The target is a plasmid stabilization protein from cyanobacteria (Cyanophyceae), or possibly one domain of it. The site combines a strand near its N terminus with the helical surface that follows, and the binder is a 121-residue nanobody. All structures and binding effects described here are computed estimates that only experiment could confirm.

Target sequence: MQVEFRKTFKQDLRDIKDRKVLERIRAAIEEVENASSLLSVANVKSIQGHVGYYRIRIGDFRLGLYLDKSVVAFVRVLHRKEMYRYFP

Starting nanobody: QVQLQESGGGLVQAGGSLRLSCAASGREQDDFAMGWFRQAPGKEREFVAAISWDGSSFNYADSVKGRFTISRDNAKNTVYLQMNSLKPEDTAVYYCAAGFLIGDFFFIHYWGQGTQVTVSS

Modelled complex:
Amino acid sequence: MQVEFRKTFKQDLRDIKDRKVLERIRAAIEEVENASSLLSVANVKSIQGHVGYYRIRIGDFRLGLYLDKSVVAFVRVLHRKEMYRYFP
Amino acid sequence: QVQLQESGGGLVQAGGSLRLSCAASGREQDDFAMGWFRQAPGKEREFVAAISWDGSSFNYADSVKGRFTISRDNAKNTVYLQMNSLKPEDTAVYYCAAGFLIGDFFFIHYWGQGTQVTVSS
């Protein structure tokens, strides 16, 4: 699938210092790029009540995604405790 | 959208040199970086080198430090990989990549098609 990265996502990444977490985020991005559908990606779920919004679980972190037709936007990457407040 | 076109691959003897080029069409973001990955047969794609758009940030895989040099010509929107002292283990398909650097961590947004580099003994 085609991907894009929002400024908010890049800003969130700058706060992550754990290289293993960054490696897993990079692997998840590659998996989305290679996938034919977002729901086939590991640890992905839709966000109830918010059409087109999804999240990917990576340990204690969550990737916040938005799907518009065939383009997946990486919007946020937040600790699971903060995801409930700031995404969507 | 950014499109990447690699050139400069080929066959070279061990100890020789080769320069790869990658021209990008467009620039997406303020932190736009370019770099190179390589994939040998039966192996996973591995990082080689990356450089920021202003050339102020760059890094190399340990296996190529001192032998490979990444550089950038922003007037041509092109990145180069100068490969010196080539070894047979450098044989791979080399992929240009574009994306962004967070510290020394390269996040890829666009991939090139790849160019074959073969180093013979």
């Amino acid at each position: 699938m085609q991907v894009e990265f929002r400024k908010t996502f890049k800003q969130d990444l700058r706060d992550i210092k754990d290289r293993k977490v960054l490696e897993r985020i990079r692997a998840a991005i590659e998996e989305v790029e290679n996938a034919s559908s977002l729901l086939s990606v590991a640890n992905v779920k839709s966000i109830q009540g918010h059409v087109g919004y999804y999240r990917i679980r990576i340990g204690d972190f969550r990737l916040g995604l938005y799907l518009d037709k065939s383009v997946v936007a990486f919007v946020r990457v937040l600790h699971r405790k903060e995801m409930y407040r700031y995404f969507p | 959208q950014v499109q990447l076109q690699e050139s400069g691959g080929g066959l070279v003897q061990a100890g020789g040199s080769l320069r790869l080029s990658c021209a990008a069409s467009g620039r997406e973001q303020d932190d736009f970086a370019m770099g190179w990955f390589r994939q040998a047969p039966g192996k996973e794609r591995e990082f080689v080198a990356a450089i920021s758009w202003d050339g102020s940030s760059f890094n190399y895989a340990d296996s190529v430090k001192g032998r490979f040099t990444i550089s950038r010509d922003n007037a041509k929107n092109t990145v180069y990989l100068q490969m010196n002292s080539l070894k047979p283990e450098d044989t791979a398909v080399y992929y240009c990549a574009a994306g962004f650097l967070i510290g020394d961590f390269f996040f890829i947004h666009y991939w090139g098609q790849g160019t074959q580099v073969t180093v013979s003994s």

Numbering is sequential along each chain rather than by an antibody scheme, and residues belong to the nanobody unless assigned to the target. Each variant is made from, and compared with, the best design so far, called the parent.

At the start, CDR3 makes most of the contacts. F100, I102, F105 and F107 cover the target's helical surface around L13 and L22, while H109 meets the target strand at V3 and F5. Salt bridges join D104 to target R19 and framework R45 to target E30. Hydrogen bonds link Q29 in CDR1 to target K10, and the F106 backbone to target R26.

A33D/F100I is a predicted downgrade to binding. A33 in CDR1 has no steady contact, whereas D33 forms a salt bridge with target R14. Position 100 keeps target K10 and L13 but trades F5 for R14. The pose shifts, bringing E28 near the like-charged target E4, which may offset the new attraction.

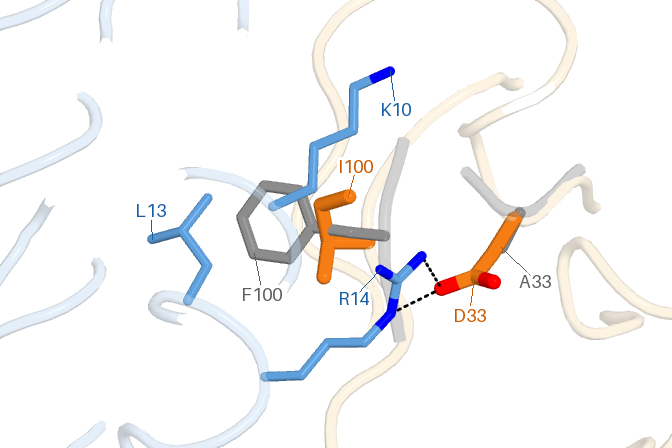
A33D/F100I near target K10, L13 and R14, with the old binder laid onto the new pose, old side chains in gray, new ones in orange and target residues in blue. Throughout, dashed lines are the polar contacts of just the one model drawn; the discussion ignores those that don't recur across predictions.

With F100I/I108T, the binder is likely looser than the parent. I100 still reaches target F5 and K10 but not L13, and position 108, already peripheral, now grazes only target E33. The F106 hydrogen bond to target R26 also disappears, suggesting a less well-seated loop.

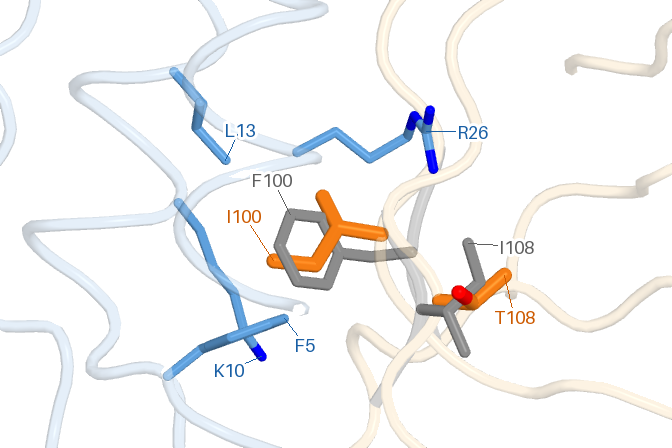
F100I/I108T with target F5, K10, L13 and R26.

For I102Q/F107I, the predicted interface is far worse than the parent's, and no reliable pose emerges. I102 normally lies against target L13 and R14, and F107 against target L13, L22, R26 and I29. Making one polar and the other smaller plausibly weakens the cover over these leucines.

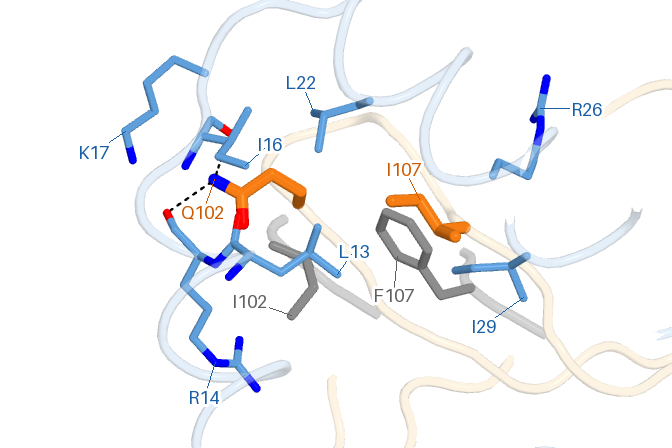
I102Q/F107I with target L13, R14, L22, R26 and I29.

F100Y/F107T amounts to a modelled step down in binding. The nanobody adopts a different pose, with Y100 on target V3 and F5, away from K10 and L13. T107 only brushes target R26, so neither position now covers the hydrophobic target L13.

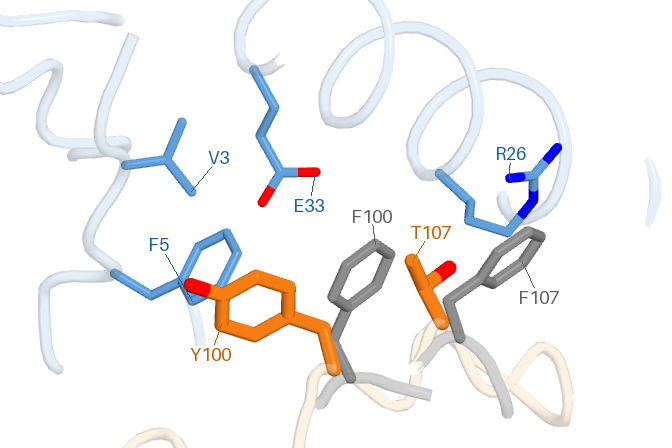
F100Y/F107T with target V3, F5, R26 and E33, the old binder laid onto the new pose.

With A33D alone, binding is expected to be much weaker than the parent's, and the nanobody cannot be placed with confidence. Since A33 has no steady contact to lose, the charge may instead disturb the nanobody's own loops. The earlier salt bridge to target R14 evidently does not make this replacement useful by itself.

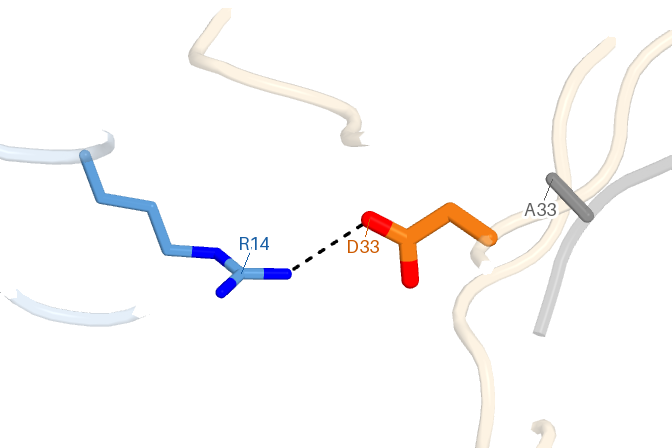
A33D with target R14.

For Q29I/H109A, the predicted interface improves on the parent's. I29 gives up the hydrogen bond to target K10. A109 stays against target F5, and a backbone hydrogen bond to target Q2 replaces the histidine's bond to target V3. Y110 now meets target Q2, framework W111 hydrogen-bonds to target E33, and F100 adds target F9, although F106 loses its bond to target R26 and F107 leaves target L22. The small alanine may let the loop settle along the strand, but neither replacement is tested alone. This variant becomes the parent.

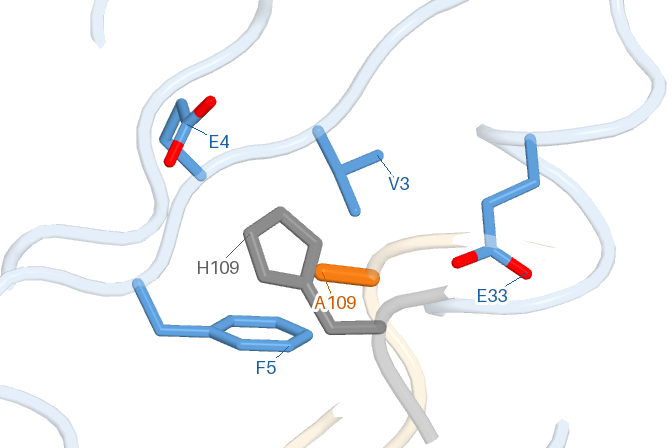
H109A with target V3, E4, F5 and E33.

L101E/F107N is predicted to be a major setback for binding and yields no dependable pose. L101 has no steady target contact, but F107 lies on target L13, R26 and I29. A small polar amide is probably a poor substitute on that largely nonpolar patch, and the added charge may contribute.

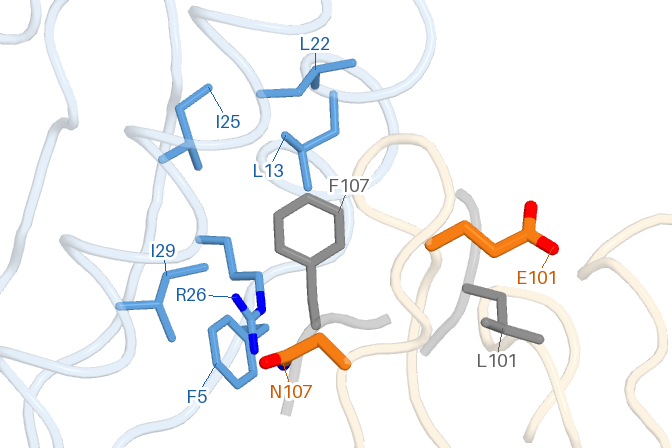
L101E/F107N with target F5, L13, L22, I25, R26 and I29.

With F107M/Y110H, the binder is likely far looser than the parent, and its placement is uncertain. The pair alters both the F107 patch and the contact of Y110 with target Q2. Methionine is hydrophobic, so if position 107 is responsible, the broad, rigid ring matters as well as nonpolar character.

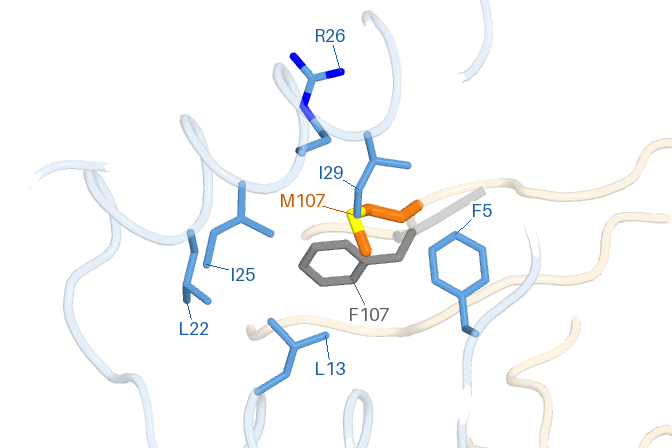
F107M with target F5, L13, L22, I25, R26 and I29.

For L101E/F106S, the modelled interface falls short of the parent's. E101 gains only a glancing contact with target R14, and S106 loses the phenylalanine's light touch on target R26. The pose shifts, bringing CDR1 onto the target strand while D104 and F105 leave target R19 and F105 also leaves target E23. These two peripheral positions may help to shape the loop.

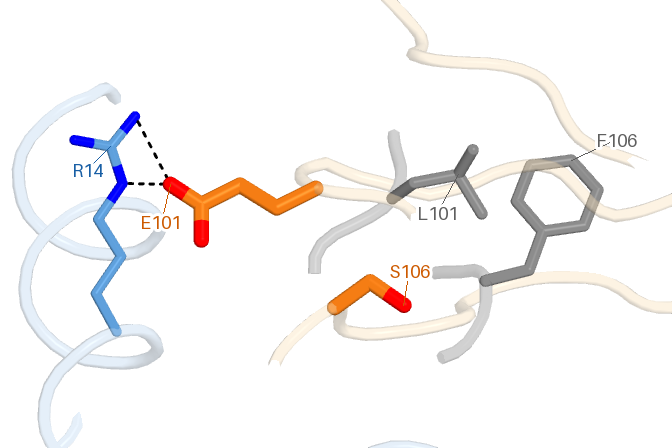
L101E/F106S with target R14.

F100D/F106L represents a large predicted loss of binding, with no trustworthy pose. F100 sits among target F5, F9, K10 and L13, whereas F106 scarcely reaches the target. Burying a carboxylate in those mostly nonpolar surroundings is the likelier problem, even with a lysine nearby.

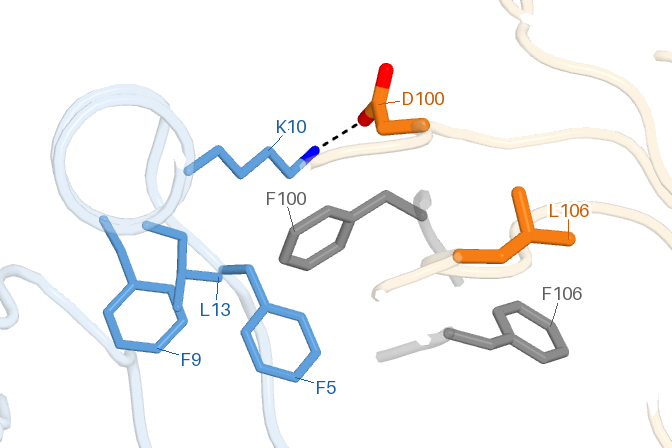
F100D/F106L with target F5, F9, K10 and L13.

With D104S/Y110M, binding is expected to be weaker than the parent's. S104 cannot keep the salt bridge to target R19, M110 makes only slight contact with target Q2, and the A109 hydrogen bond to that glutamine is lost. Polar contacts thus go at both ends of the site, and their shares of the effect cannot be separated.

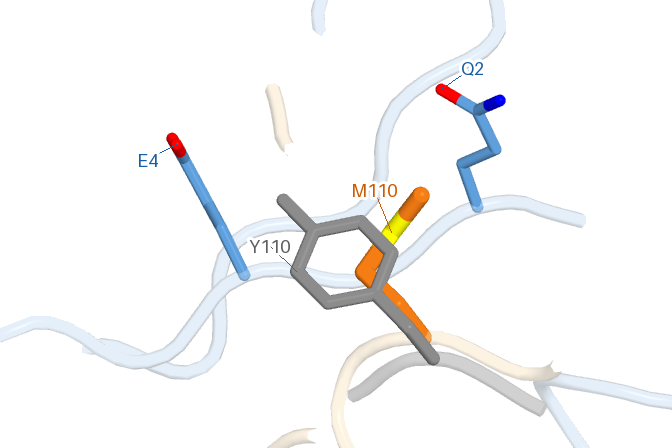
Y110M with target Q2 and E4.

For F100I alone, the predicted interface is better than the parent's. I100 retains target F5, K10 and L13 and gives up F9, while F107 extends onto target F5, L22 and I25. The more compact side chain may let F107 seat more fully. The earlier F100I variants had another parent and a second replacement each, so the benefit appears to depend on context. F100I is carried forward.

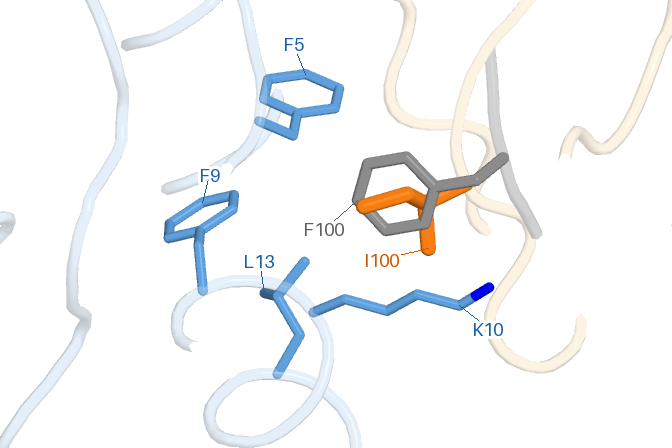
F100I with target F5, F9, K10 and L13.

I100A/I108L is a steep predicted downgrade to binding, and no convincing pose is found. Alanine is probably too short to fill the space that I100 occupies between target F5, K10 and L13. I108 only skims the target, although a role for its replacement is not excluded.

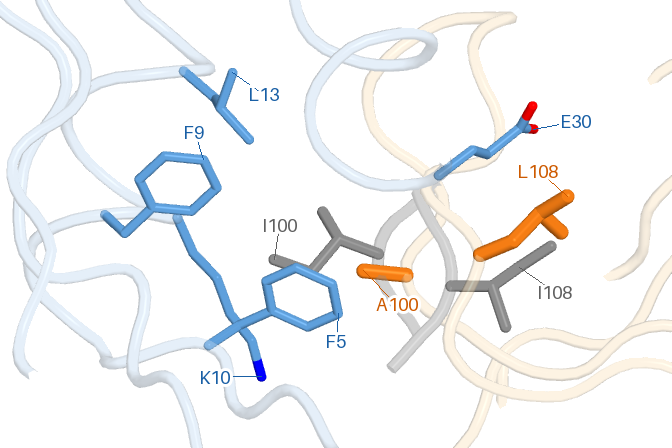
I100A/I108L with target F5, F9, K10, L13 and E30.

With I102L/Y110H, the binder is likely on par with the parent, which is kept. L102 touches target L13 as well as R14, while H110 leaves target Q2 and only brushes V3. The A109 hydrogen bond to target Q2 is lost, so it is either dispensable or compensated. Tolerance of H110 here points to F107M as the main cause of the earlier F107M/Y110H result.

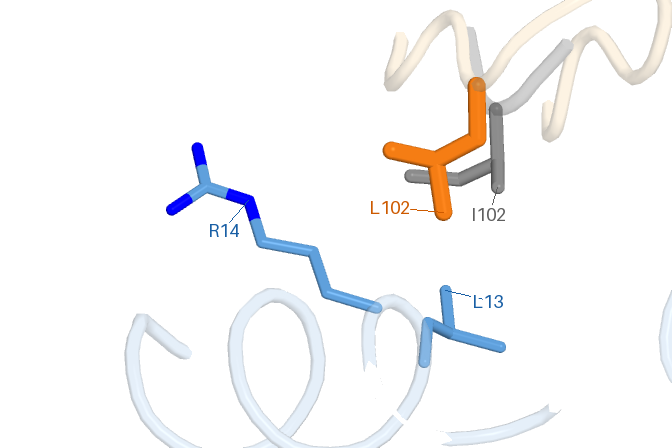
I102L with target L13 and R14.

For I102V/F106W, the computed interface is poorer than the parent's. V102 contacts target L13 and R14, and the larger W106 still only grazes target R26. E28 and D31 gain salt bridges to target K10, while A109 and Y110 lose target Q2. The preceding variant tolerates a similar loss, so the contacts do not fully explain the decline.

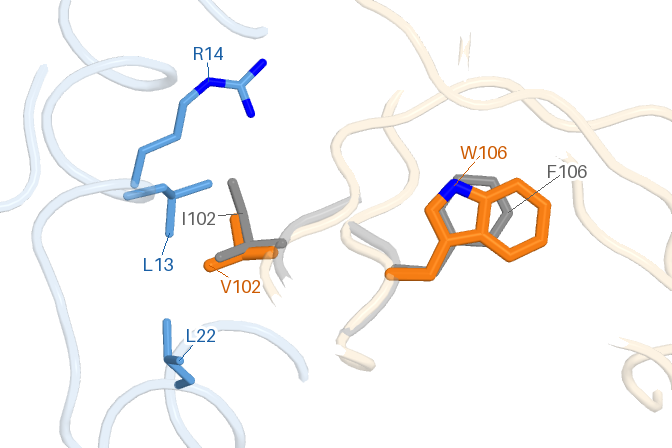
I102V/F106W with target L13, R14 and L22.

D104Y is predicted to be neutral for binding and is not adopted. The salt bridge to target R19 disappears, and the tyrosine finds no steady contact. The ion pair therefore seems to add little, as is common where water competes for charges, and its loss alone is unlikely to account for D104S/Y110M.

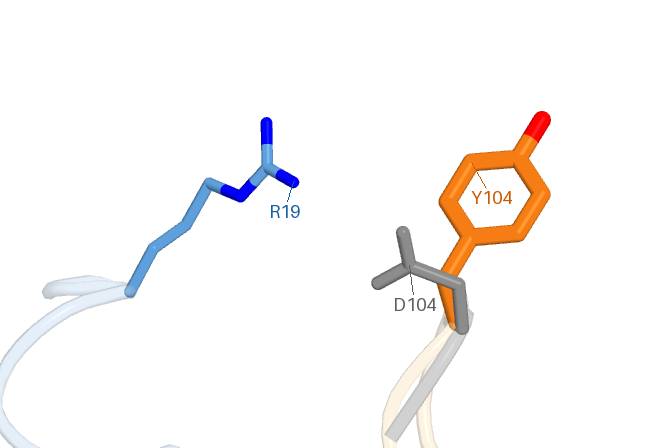
D104Y with target R19.

With I100W, the binder is likely much looser than the parent. The tryptophan touches the same target F5, K10 and L13, but the pose shifts. I102 gains target L22 and Y110 moves onto target F5, while F107 loses F5 and both contacts with target Q2 go. The indole appears too bulky to fit without displacing its neighbours.

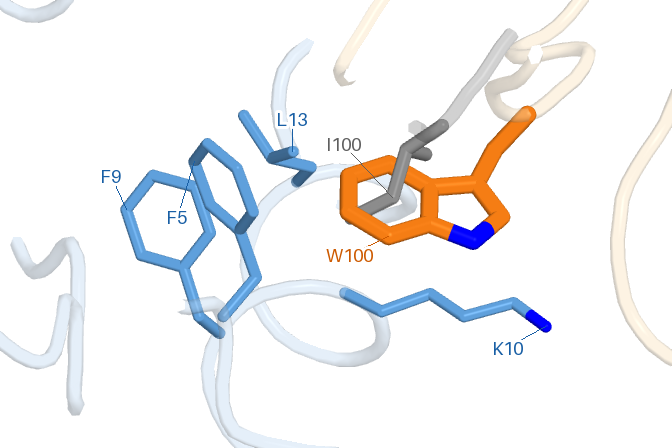
I100W with target F5, F9, K10 and L13.

For F105D, the predicted interface is far inferior to the parent's, with no well-defined pose. F105 rests on target L22 and against target R19 and E23. Aspartate removes that broad nonpolar cover and would bring a negative charge near target E23, costs that the nearby arginine apparently cannot repay.

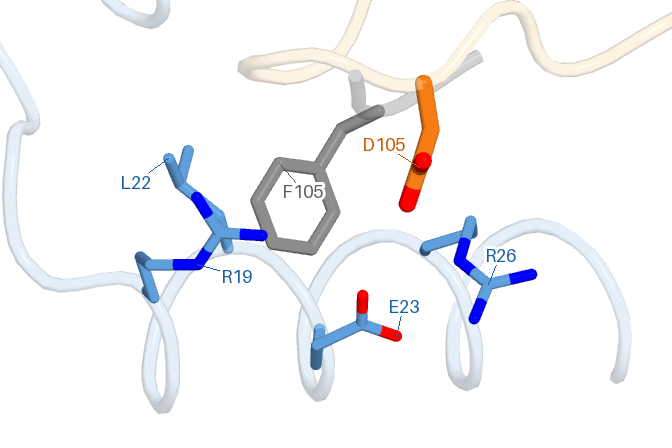
F105D with target R19, L22, E23 and R26.

W53S/I108T is a predicted upgrade to binding and becomes the parent. Position 53 in CDR2 has no steady contact before or after, and T108 skims target V3, F5, I29 and E33 just as I108 does. The contacts do not explain the gain, and neither replacement can be credited alone. Both F100I and I108T, unfavorable as a pair in the starting design, are now present.

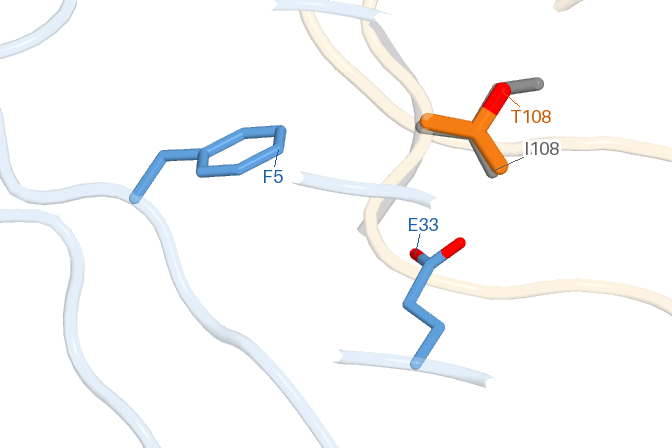
I108T with target F5 and E33.

The best design overall carries Q29I/W53S/F100I/I108T/H109A. It has a confidently modelled interface and is predicted to bind far better than the starting nanobody.

Final nanobody: QVQLQESGGGLVQAGGSLRLSCAASGREIDDFAMGWFRQAPGKEREFVAAISSDGSSFNYADSVKGRFTISRDNAKNTVYLQMNSLKPEDTAVYYCAAGILIGDFFFTAYWGQGTQVTVSS

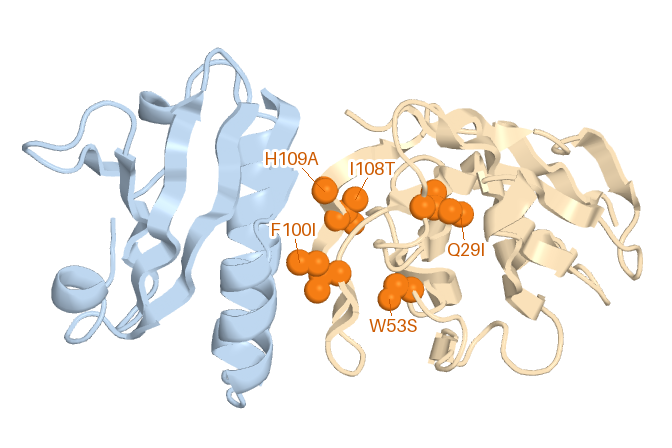
The final complex, with the target in pale blue, the binder in pale orange and side chains that differ from the start as orange spheres.

Against this target, the predictions favor a CDR3 that covers the hydrophobic surface formed by target F5, L13, L22, I25 and I29. F107 spans that surface, and every variant replacing it fares worse, though always alongside a second replacement. Position 100 is best served by a medium-sized hydrophobe such as isoleucine, position 105 by keeping its phenylalanine over target L22, and position 102 by isoleucine or perhaps leucine beside target L13 and R14. At the edge of the site, the favored arrangement has a small A109 against target F5, Y110 beside target Q2 and W111 hydrogen-bonded to target E33.

The predictions disfavor tryptophan at 100, aspartate at 33 or 105, and variants that put small or polar side chains at 100 or 107. Salt bridges appear secondary to close nonpolar fit, since the one at 104 can be lost without evident cost and no variant that gains one improves on its parent.